Q: These are the two sequences, each numbered along its own chain. The target is a DUF5104 domain-containing protein from Bacillota:
MKKVLLFSSVIMILGLTGCSNKYFNDWFSSEQNETDKICQQVIEAYKQQDSEKLKSLFSEESKKNIENLDTEISAFFDYIEGSIQSFEGDCASSSESNYGKRKTELDGMYLILTEKERYCMNFYMYSEDDENAQNVGIYKIEIALESEVAEDNFIWDNPPNGIFVGGQN
The starting binder is a minibinder of 87 residues:
MIYEIEIVLRDESRSPPREVVFKARARDEEVFLELVDSLRDLFEEFEEETGGEMVDEILEKLEKGFFRIVRRYWRVEVKVKREEEEQ

Computed backbone of the complex, before any changes:
């Protein structure tokens, strides 16, 4: 599995930067708006403890590759402590045109603040896939304490599909 | 400081050309450089022998703001923007 095709490896190392919508005038307004909207929906699902809402954000293809998404969602909701007060983040996108068919990946890299903790959360999704519409949606969410992500030996070493909580060392 | 990059990679050996557009935005220079460095595998997928050297060339030329790297079968166009936060 190549690192460039999985933006997650780079994003894991780099997930502490802040970004607001006012920084995107010309190049990123639509991509940042889309990742912010997805982040908001993930947060709302957590606030409402709504497993079905969070599950609905995942692509049909990723659901086939996740053995027990309900269990992973429950772990995700249990991992976050407190009421979410704010979020901010960065984004990256990769769009391919191949024989007239498009495939677009969007990655969101967010700092989420609660009254108790600070979390770095990444999500990875496809927003377009002309060859495989079942790929459209989130395929991976990973979250860890900001303090863990800041450690020199931290890496996001998670499988391609699923929801993963806590850091790997 | 906000760092933004757009990279267009075109494989001219094909008709129509295969095209990948990569965009990234980061508020930290180290984060930004790591995002660019992460493209090595993508570039090696397009050209196994010289793809990594091309990422090195991109990293060396970031200060230029706009440049192209042209090879026999593929082209890379890079645009880099640095912005201060609004006052």
């Amino acid at each position: 599995m190549k690192k460039v095709l999985l933006f997650s490896s780079v994003i894991m190392i780099l997930g502490l930067t802040g970004c607001s919508n006012k920084y995107f005038n010309d190049w990123f307004s639509s991509e940042q708006n889309e990742t912010d909207k997805i982040c908001q929906q993930v947060i709302e699902a957590y606030k409402q403890q709504d497993s079905e809402k969070l599950k609905s954000l995942f692509s049909e293809e990723s659901k086939k590759n996740i053995e027990n998404l309900d269990t992973e969602i429950s772990a995700f909701f249990d991992y976050i402590e407190g009421s979410i007060q704010s979020f901010e983040g960065d984004c990256a996108s990769s769009s391919e045109s191949n024989y007239g068919k498009r495939k677009t990946e969007l990655d969101g890299m967010y700092l989420i603040l609660t009254e108790k903790e600070r979390y770095c959360m990444n999500f990875y999704m496809y927003s377009e896939d002309d060859e495989n519409a079942q790929n459209v949606g989130i395929y991976k969410i990973e979250i860890a304490l900001e303090s863990e992500v800041a450690e020199d030996n931290f890496i996001w070493d998670n499988p391609p599909n699923g929801i993963f909580v806590g850091g790997q060392n | 400081m906000i760092y933004e990059i757009e990279i267009v990679l075109r494989d001219e050996s094909r008709s129509p050309p295969r095209e990948v557009v990569f965009k990234a935005r980061a508020r930290d220079e180290e984060v930004f450089l790591e995002l660019v460095d992460s493209l090595r595998d993508l570039f090696e997928e397009f050209e196994e022998e010289t793809g990594g050297e091309m990422v090195d060339e991109i990293l060396e030329k970031l200060e230029k703001g706009f440049f192209r790297i042209v090879r026999r079968y593929w082209r890379v166009e890079v645009k880099v923007k640095r912005e201060e936060e609004e006052q």
Where on the target does the binder sit?

A: Mostly along the target strand that runs from Glu88 to Asn98. The binder's second strand pairs with it backbone to backbone: Glu19 with Ser97, Val21 with Ser95, Lys23 with Ser93 and Arg25 with Cys91. Among the side chains, the binder's Arg18 forms a salt bridge with the target's Glu96, Lys23 forms one with Glu31, and Arg14 hydrogen-bonds to Asn98. The binder's first helix lies close to the same site.

Q: How far can these structures and verdicts be trusted?

A: They are all computed. Models supplied the structures, and computation, not experiment, decided whether each change helped, hurt or left binding alone. Whether any of these designs really binds is unknown.

Q: Then take the start as the incumbent. Is the Glu4Arg + Arg18Ile + Glu19Met mutant worse at binding the target?

A: Yes, it is predicted to be worse, so the start remains the incumbent. Arg18, on the second strand, loses its salt bridge with the target's Glu96 when it becomes isoleucine, keeping only its packing against Asn98. Arg4 still rests on Trp27 as Glu4 did, and Met19 keeps the backbone pairing with Ser97. Arg14's hydrogen bond to Asn98 also disappears. The lost charge pair is a plausible cause, but three mutations arrived together and none can be blamed alone.

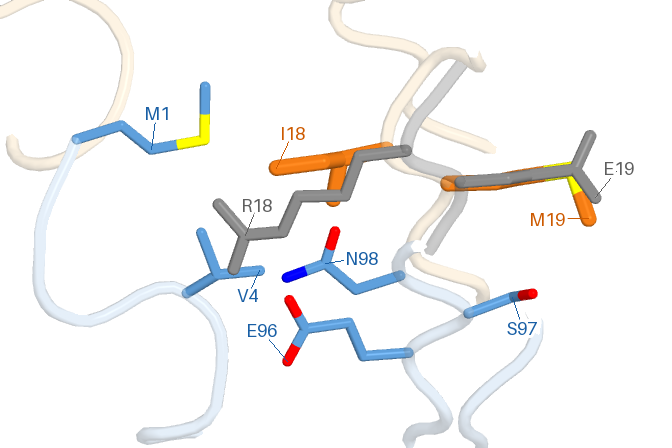
Close-up of Arg18Ile and Glu19Met, with the old side chains gray, the new ones orange and the target's residues, including Glu96, Ser97 and Asn98, blue. In every panel, a dashed line is a polar contact in that particular model; the text follows the consensus of the predictions, so the two can differ.

Q: I'd be thankful to know whether Arg14Gln + Val21Ile + Asp28Thr loses or gains affinity relative to the incumbent.

A: It gains affinity, by prediction, and becomes the new incumbent. Gln14, in a loop, keeps both of Arg14's contacts: the hydrogen bond to the target's Asn98 and the packing against Tyr99. Ile21 keeps the backbone pairing with Ser95, and position 28, in the loop after the strand, has no lasting contact before or after. The binder's Glu4 now also packs against Phe28. These contacts hardly explain the gain, and it can't be assigned to any one of the three.

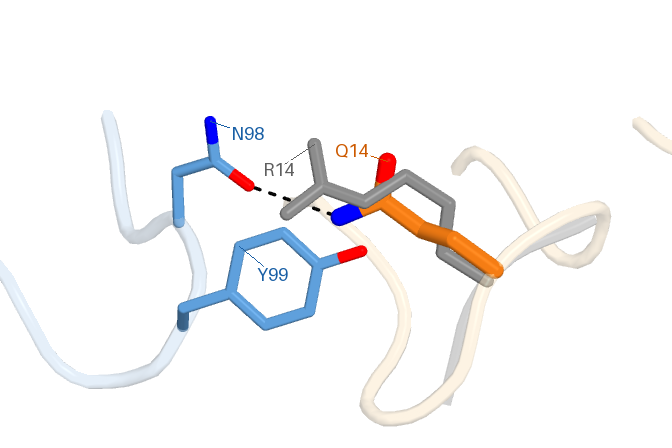
Close-up of Arg14Gln near the target's Asn98 and Tyr99, with the old binder laid onto the new pose.

Q: Were the binder to carry Glu48Ile + Glu83Lys, how would it fare against the incumbent?

A: Likely better, on the model's verdict, so both mutations are carried forward. Neither glutamate touches the target beforehand. Ile48, in a loop, doesn't either, while Lys83, on the fourth strand, only grazes the target's Phe24 and Asn25. Elsewhere, the binder's Leu42 comes to pack on Ser94, and its Glu45 ends up near Glu105, where like charges should repel. Exchanging a negative charge for a positive one may suit a target site rich in acids, but the pair was never separated.

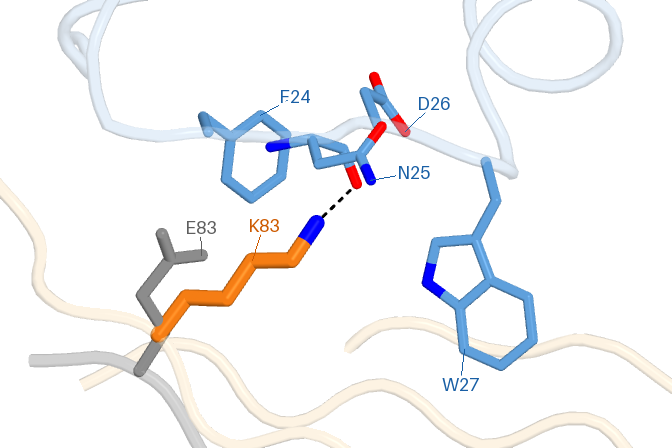
Close-up of Glu83Lys near the target's Phe24, Asn25, Asp26 and Trp27, with the old binder laid onto the new pose.

Q: Is Ile21Leu + Leu35Phe an upgrade?

A: No, the prediction makes it more of a sidegrade, and the incumbent stays. Leu21 pairs with the target's Ser95 through its backbone just as Ile21 does. On the first helix, Leu35 packs against Phe7, whereas Phe35 packs against Asp90, Cys91, Ala92 and Met109. The binder's Phe22, Ala26 and Val31 gain packing too. Why so much added contact brings no predicted benefit isn't clear from the structure.

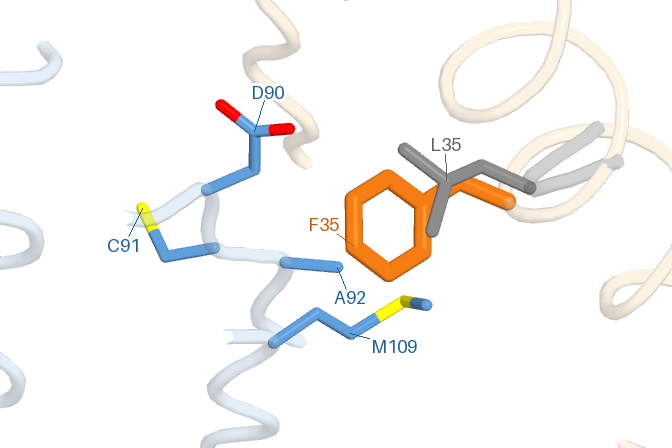
Close-up of Leu35Phe near the target's Asp90, Cys91, Ala92 and Met109, with the old binder laid onto the new pose.

Q: Would Ala24Phe be a gain or a loss for binding to the target?

A: A loss, according to the prediction, and the mutation is dropped. Ala24 sits mid-strand against the target's Ala92. Phe24 keeps that contact and adds Phe7, but the pose shifts: Arg25 loses its backbone pairing with Cys91, Arg27 its hydrogen bond to the backbone of Gly89, and Glu4 its packing on Phe28. The likely reason is size, with a large ring disturbing a strand that fits closely here. This mutation was made alone, so the verdict belongs to it.

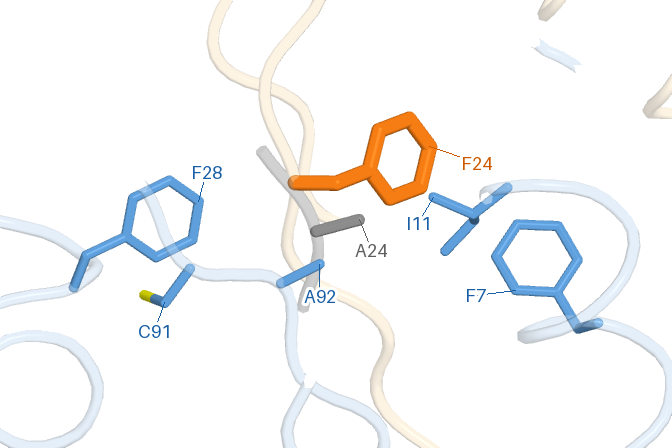
Close-up of Ala24Phe near the target's Phe7, Ile11, Phe28, Cys91 and Ala92.

Q: Assuming the Glu30Gln mutant were built, would it beat the incumbent?

A: Probably not; the two are predicted to be even, and the incumbent stays. Residue 30, on the first helix, has no lasting contact with the target as glutamate or as glutamine. The one recorded loss is Arg27's hydrogen bond to the backbone of the target's Gly89. Removing a charge that meets nothing on the target would be expected to matter little.

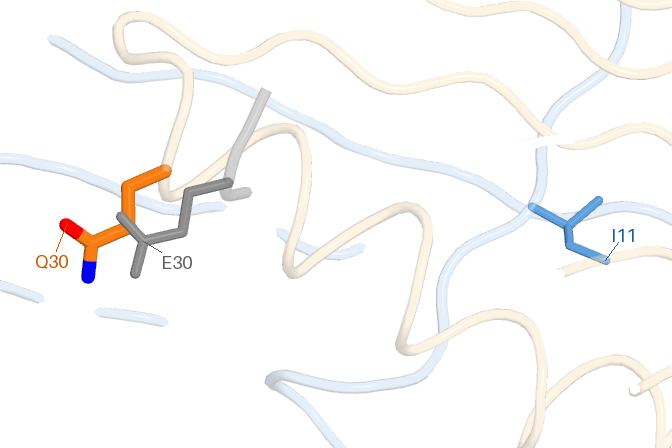
Close-up of Glu30Gln, with the target's Ile11 drawn.

Q: Is the Arg18Lys + Ala24Glu + Leu35Val mutant worse at binding than the incumbent?

A: Yes, and by a wide margin in the prediction, so nothing is carried forward. In the incumbent, Arg18 bridges to the target's Glu96 and packs on Asn98, Ala24 lies on Ala92, and Leu35 rests on Phe7. The model can't place this mutant reliably, so its new contacts can't be read. Glu24 puts a negative charge beside an already acidic strand, which may hurt, but the three mutations can't be told apart.

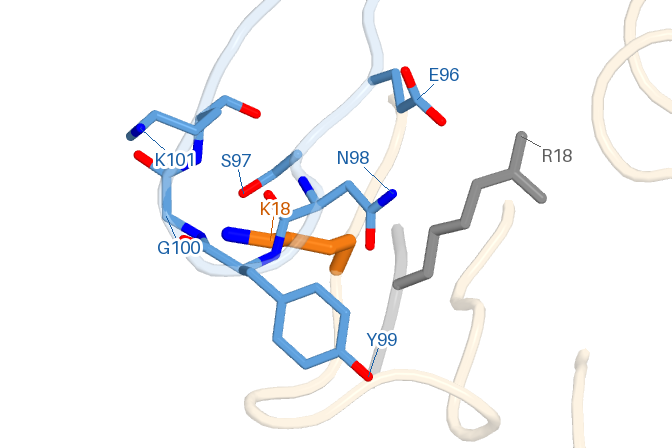
Close-up of Arg18Lys laid onto the earlier design's pose, near the target's Glu96, Ser97, Asn98 and Tyr99.

Q: Please tell me whether Arg18Val + Ile21Val loses or gains affinity relative to the incumbent.

A: It loses affinity, heavily by prediction, and is set aside. Val18 has no charge to offer the target's Glu96 and only brushes Glu96, Ser97 and Asn98. Val21 keeps its backbone pairing with Ser95. The shifted pose also costs Gln14 its contacts with Asn98 and Tyr99, and Leu35 its packing on Phe7. Losing the salt bridge is the clearest likely cause, though the smaller residue at 21 may contribute.

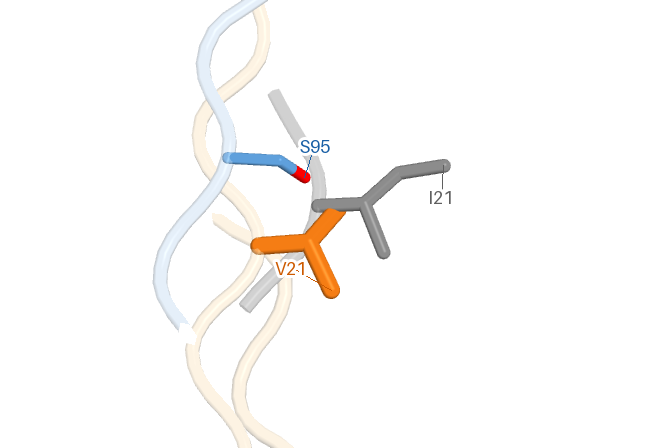
Close-up of Ile21Val near the target's Ser95.

Q: Were the binder to carry Thr28Lys, how would it fare?

A: Likely worse than the incumbent, as modelled, so threonine stays at 28. In the incumbent's pose Thr28 packs against the target's Ile13, and Lys28 makes no lasting contact. Also gone are Arg27's hydrogen bond to the backbone of Gly89, Leu35's packing on Phe7 and Leu42's on Ser94. A long charged chain is probably a poor partner for a greasy isoleucine.

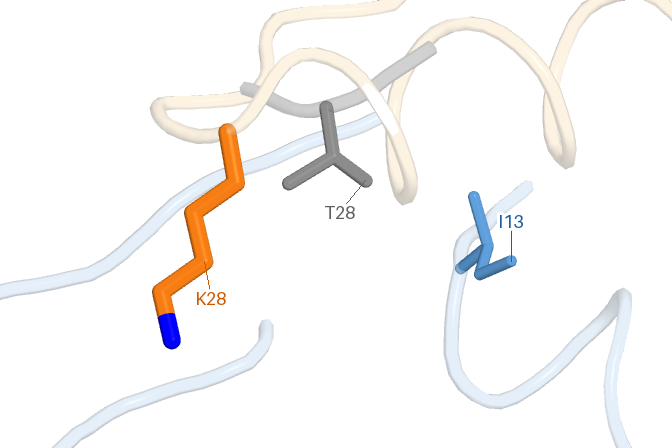
Close-up of Thr28Lys near the target's Ile13.

Q: Is Gln14Arg + Ile21Val an upgrade?

A: No, a downgrade, and a large one by prediction; the incumbent holds. Oddly, Arg14 looks well placed: it hydrogen-bonds to the target's Asn98 and Tyr99 and packs on Tyr99, while Gln14 bonds only to Asn98 and packs on Tyr99. Val21 keeps the pairing with Ser95. Even the uneasy closeness of Glu45 to Glu105 is relieved. The contacts don't explain the drop, and the two mutations can't be separated.

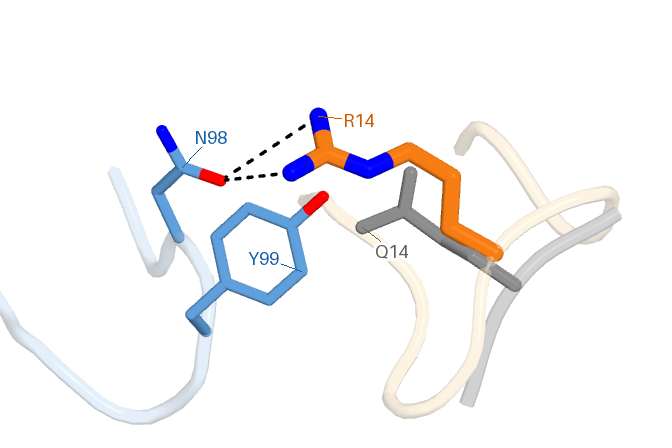
Close-up of Gln14Arg near the target's Asn98 and Tyr99, with the old binder laid onto the new pose.

Q: Would Arg18His + Ile21Asn be a gain or a loss?

A: A loss, the model predicts, so neither mutation is kept. His18 still hydrogen-bonds to the target's Glu96 and packs on Glu96 and Asn98, but the salt bridge is missing. Asn21 keeps the backbone pairing with Ser95. Leu35 and Leu42 on the first helix lose their packing on Phe7 and Ser94. The weaker charge partner at 18 and the polar side chain at 21 are both suspects, and neither is isolated.

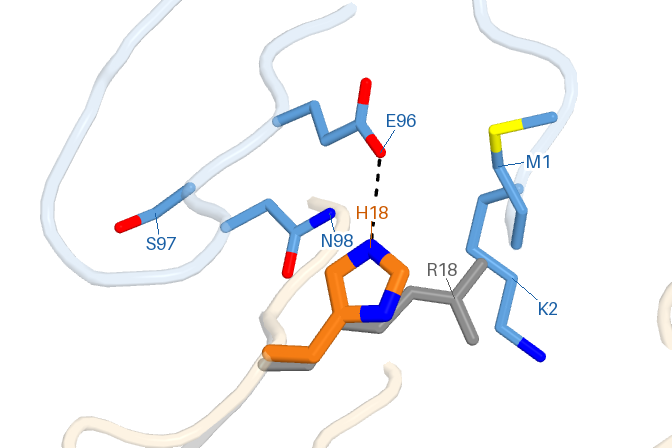
Close-up of Arg18His near the target's Glu96, Ser97 and Asn98, with the old binder laid onto the new pose.

Q: Assuming the Arg27Val mutant were built, would it beat the incumbent?

A: Probably not; it is predicted to fall far short, and arginine stays. Arg27, at the end of the second strand, forms a salt bridge with the target's Asp90, hydrogen-bonds to the backbone of Gly89 and packs on Leu16. Val27 merely skims Leu14 and Asp90. Arg25's backbone pairing with Cys91 goes too, as does packing by Glu4 and Leu42. Valine has neither the charge nor the polar groups to replace arginine here, which probably accounts for the fall.

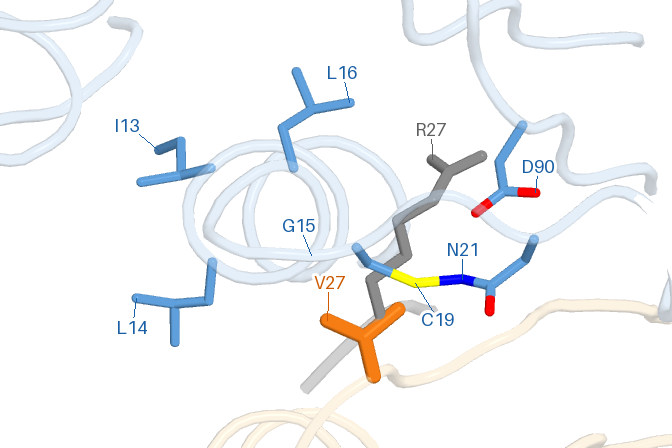
Close-up of Arg27Val near the target's Leu14, Leu16 and Asp90.

Q: Is the Phe46Lys mutant worse at binding the target than the incumbent?

A: No, it is better, by prediction, and becomes the new incumbent. Phe46, on the first helix, packs against the target's Glu96, a poor use of an aromatic ring. Lys46 makes a salt bridge with that same glutamate. Leu35 loses its packing on Phe7, evidently an affordable cost. With a single mutation the credit is clear, and opposite charges are the likely reason.

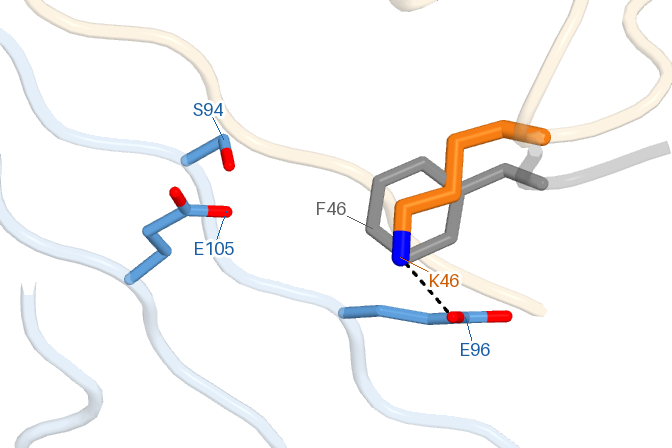
Close-up of Phe46Lys near the target's Ser94, Glu96 and Glu105.

Q: Does Asp41Ile lose or gain affinity relative to this new incumbent?

A: Neither, as far as the prediction can tell, and the incumbent stays. Asp41, also on the first helix, has no lasting contact, and Ile41 only just reaches the target's Phe7. In the shifted pose Glu6 trades Trp27 for Phe24, while Lys23's salt bridge with Glu31 and Leu42's packing on Ser94 are lost. The slight new greasy contact may simply be offset by those losses.

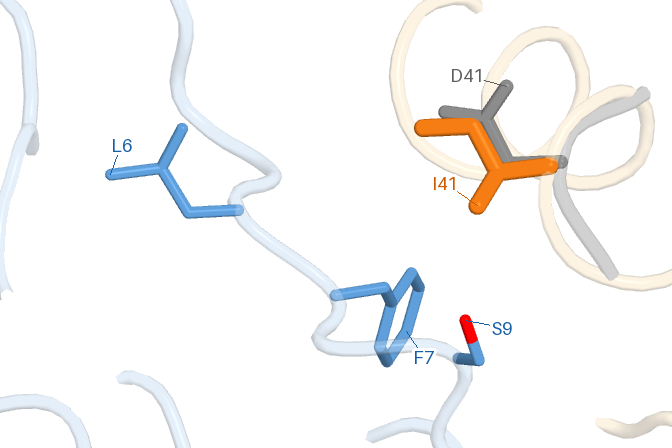
Close-up of Asp41Ile near the target's Leu6, Phe7 and Ser9.

Q: Were the binder to carry Val20Ile + Glu45Arg, how would it fare?

A: Likely better than the incumbent, on the computed ranking, so both mutations are carried forward. Ile20, on the second strand, packs on the target's Glu96 as Val20 did. On the first helix, Glu45 has no lasting contact in the incumbent, whereas Arg45 forms a salt bridge with Glu105. That new charge pair is the likelier source of the gain, but Val20Ile came with it and may share the credit.

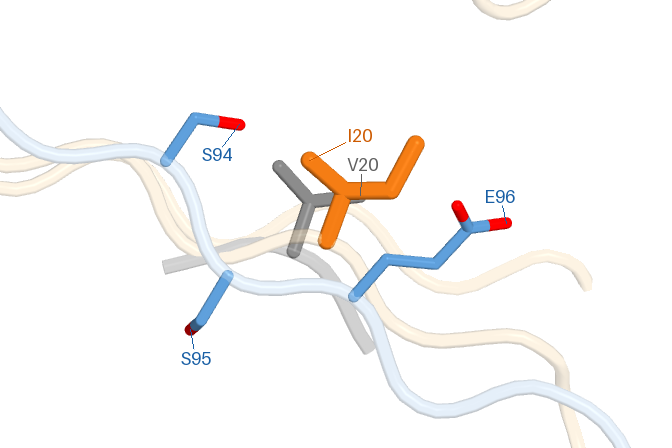
Close-up of Val20Ile near the target's Ser94, Ser95 and Glu96.

Q: Is Arg27Trp + Glu86Asp an upgrade?

A: No, a downgrade in the prediction, and the incumbent remains. Arg27 now forms salt bridges with both Glu88 and Asp90 of the target, and also hydrogen-bonds to the backbone of Gly89. Trp27 keeps only a hydrogen bond and packing with Asp90. Residue 86, in a loop, touches nothing either way. Tryptophan's lack of positive charge is the probable cause, though Glu86Asp isn't strictly ruled out.

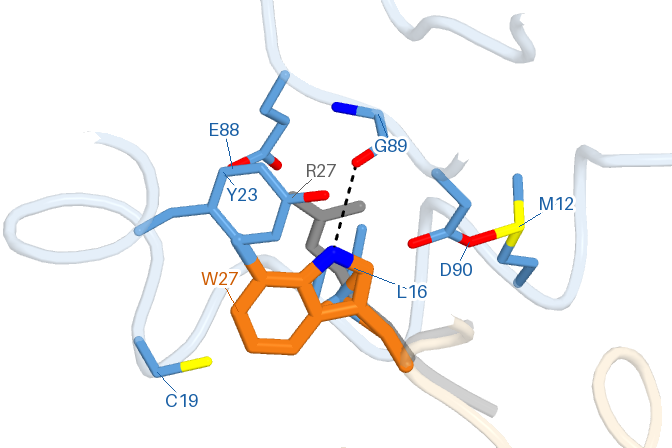
Close-up of Arg27Trp near the target's Glu88, Gly89 and Asp90.

Q: And Ala26Arg: would it be a gain or a loss for binding?

A: A loss, and a large one by prediction, so alanine stays. Ala26, near the end of the second strand, packs on the target's Asp90. Arg26 packs on Met109 instead, and neighboring Arg25 picks up a salt bridge with Asp90. In exchange, Phe22 and Ala24 lose their packing on Ala92, and Arg27 loses its backbone hydrogen bond to Asp90. Bulk is the likely problem: an added positive charge doesn't pay if it unsettles the strand.

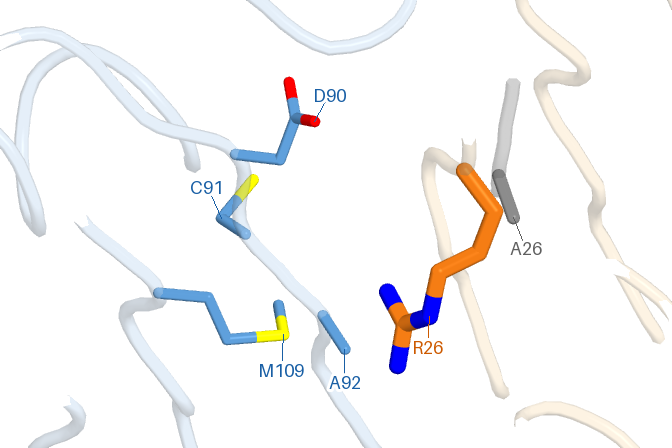
Close-up of Ala26Arg near the target's Asp90, Cys91, Ala92 and Met109.

Q: Which design is best overall, then?

A: The incumbent carrying Val20Ile + Glu45Arg, along with everything accepted before it. It is predicted to bind far better than the start, and its modelled interface is confident. It differs from the start by Arg14Gln, Val20Ile, Val21Ile, Asp28Thr, Glu45Arg, Phe46Lys, Glu48Ile and Glu83Lys. Its sequence is:
MIYEIEIVLRDESQSPPREIIFKARARTEEVFLELVDSLRDLFERKEIETGGEMVDEILEKLEKGFFRIVRRYWRVEVKVKRKEEEQ

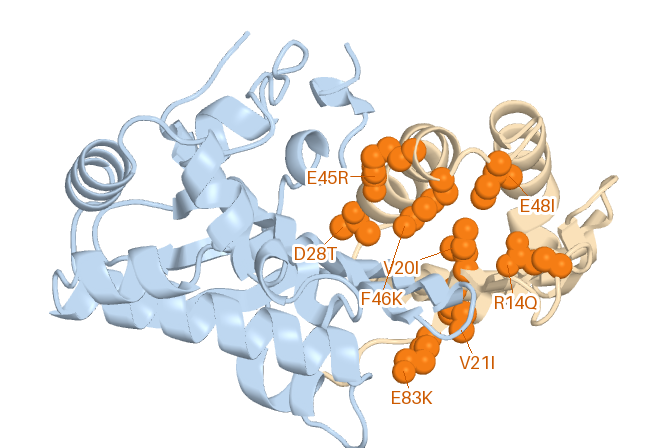
The whole final complex, with the target pale blue, the binder pale orange and the side chains that differ from the start shown as orange spheres.

Q: What does this target want from a binder?

A: The predictions favor a strand that pairs with the target's Ser97, Ser95, Ser93 and Cys91, with positive charges placed to meet the acids around it. Arg27 is the best-supported position: it answers Glu88 and Asp90, and both uncharged replacements are predicted to do worse, valine on its own. Lys46 opposite Glu96 is also supported by a mutation made alone. Arg18, facing the same glutamate, looks important, since every mutant that replaced it fell, though always with other mutations alongside. Arg45 opposite Glu105 is promising on the same terms.

Positions 24 and 26 favor small alanine: phenylalanine at 24 and arginine at 26 each hurt the prediction alone. Position 21 seems to favor isoleucine, with leucine perhaps tolerated, but it was never tested alone. Threonine is favored over lysine at 28. Positions 30 and 41 appear forgiving.

What to avoid, then, is bulk in the middle of the pairing strand, and uncharged side chains where arginine meets an acid. Nor is a longer list of contacts a promise of stronger predicted binding, as Leu35Phe, tried with Ile21Leu, and Gln14Arg, tried with Ile21Val, both suggest.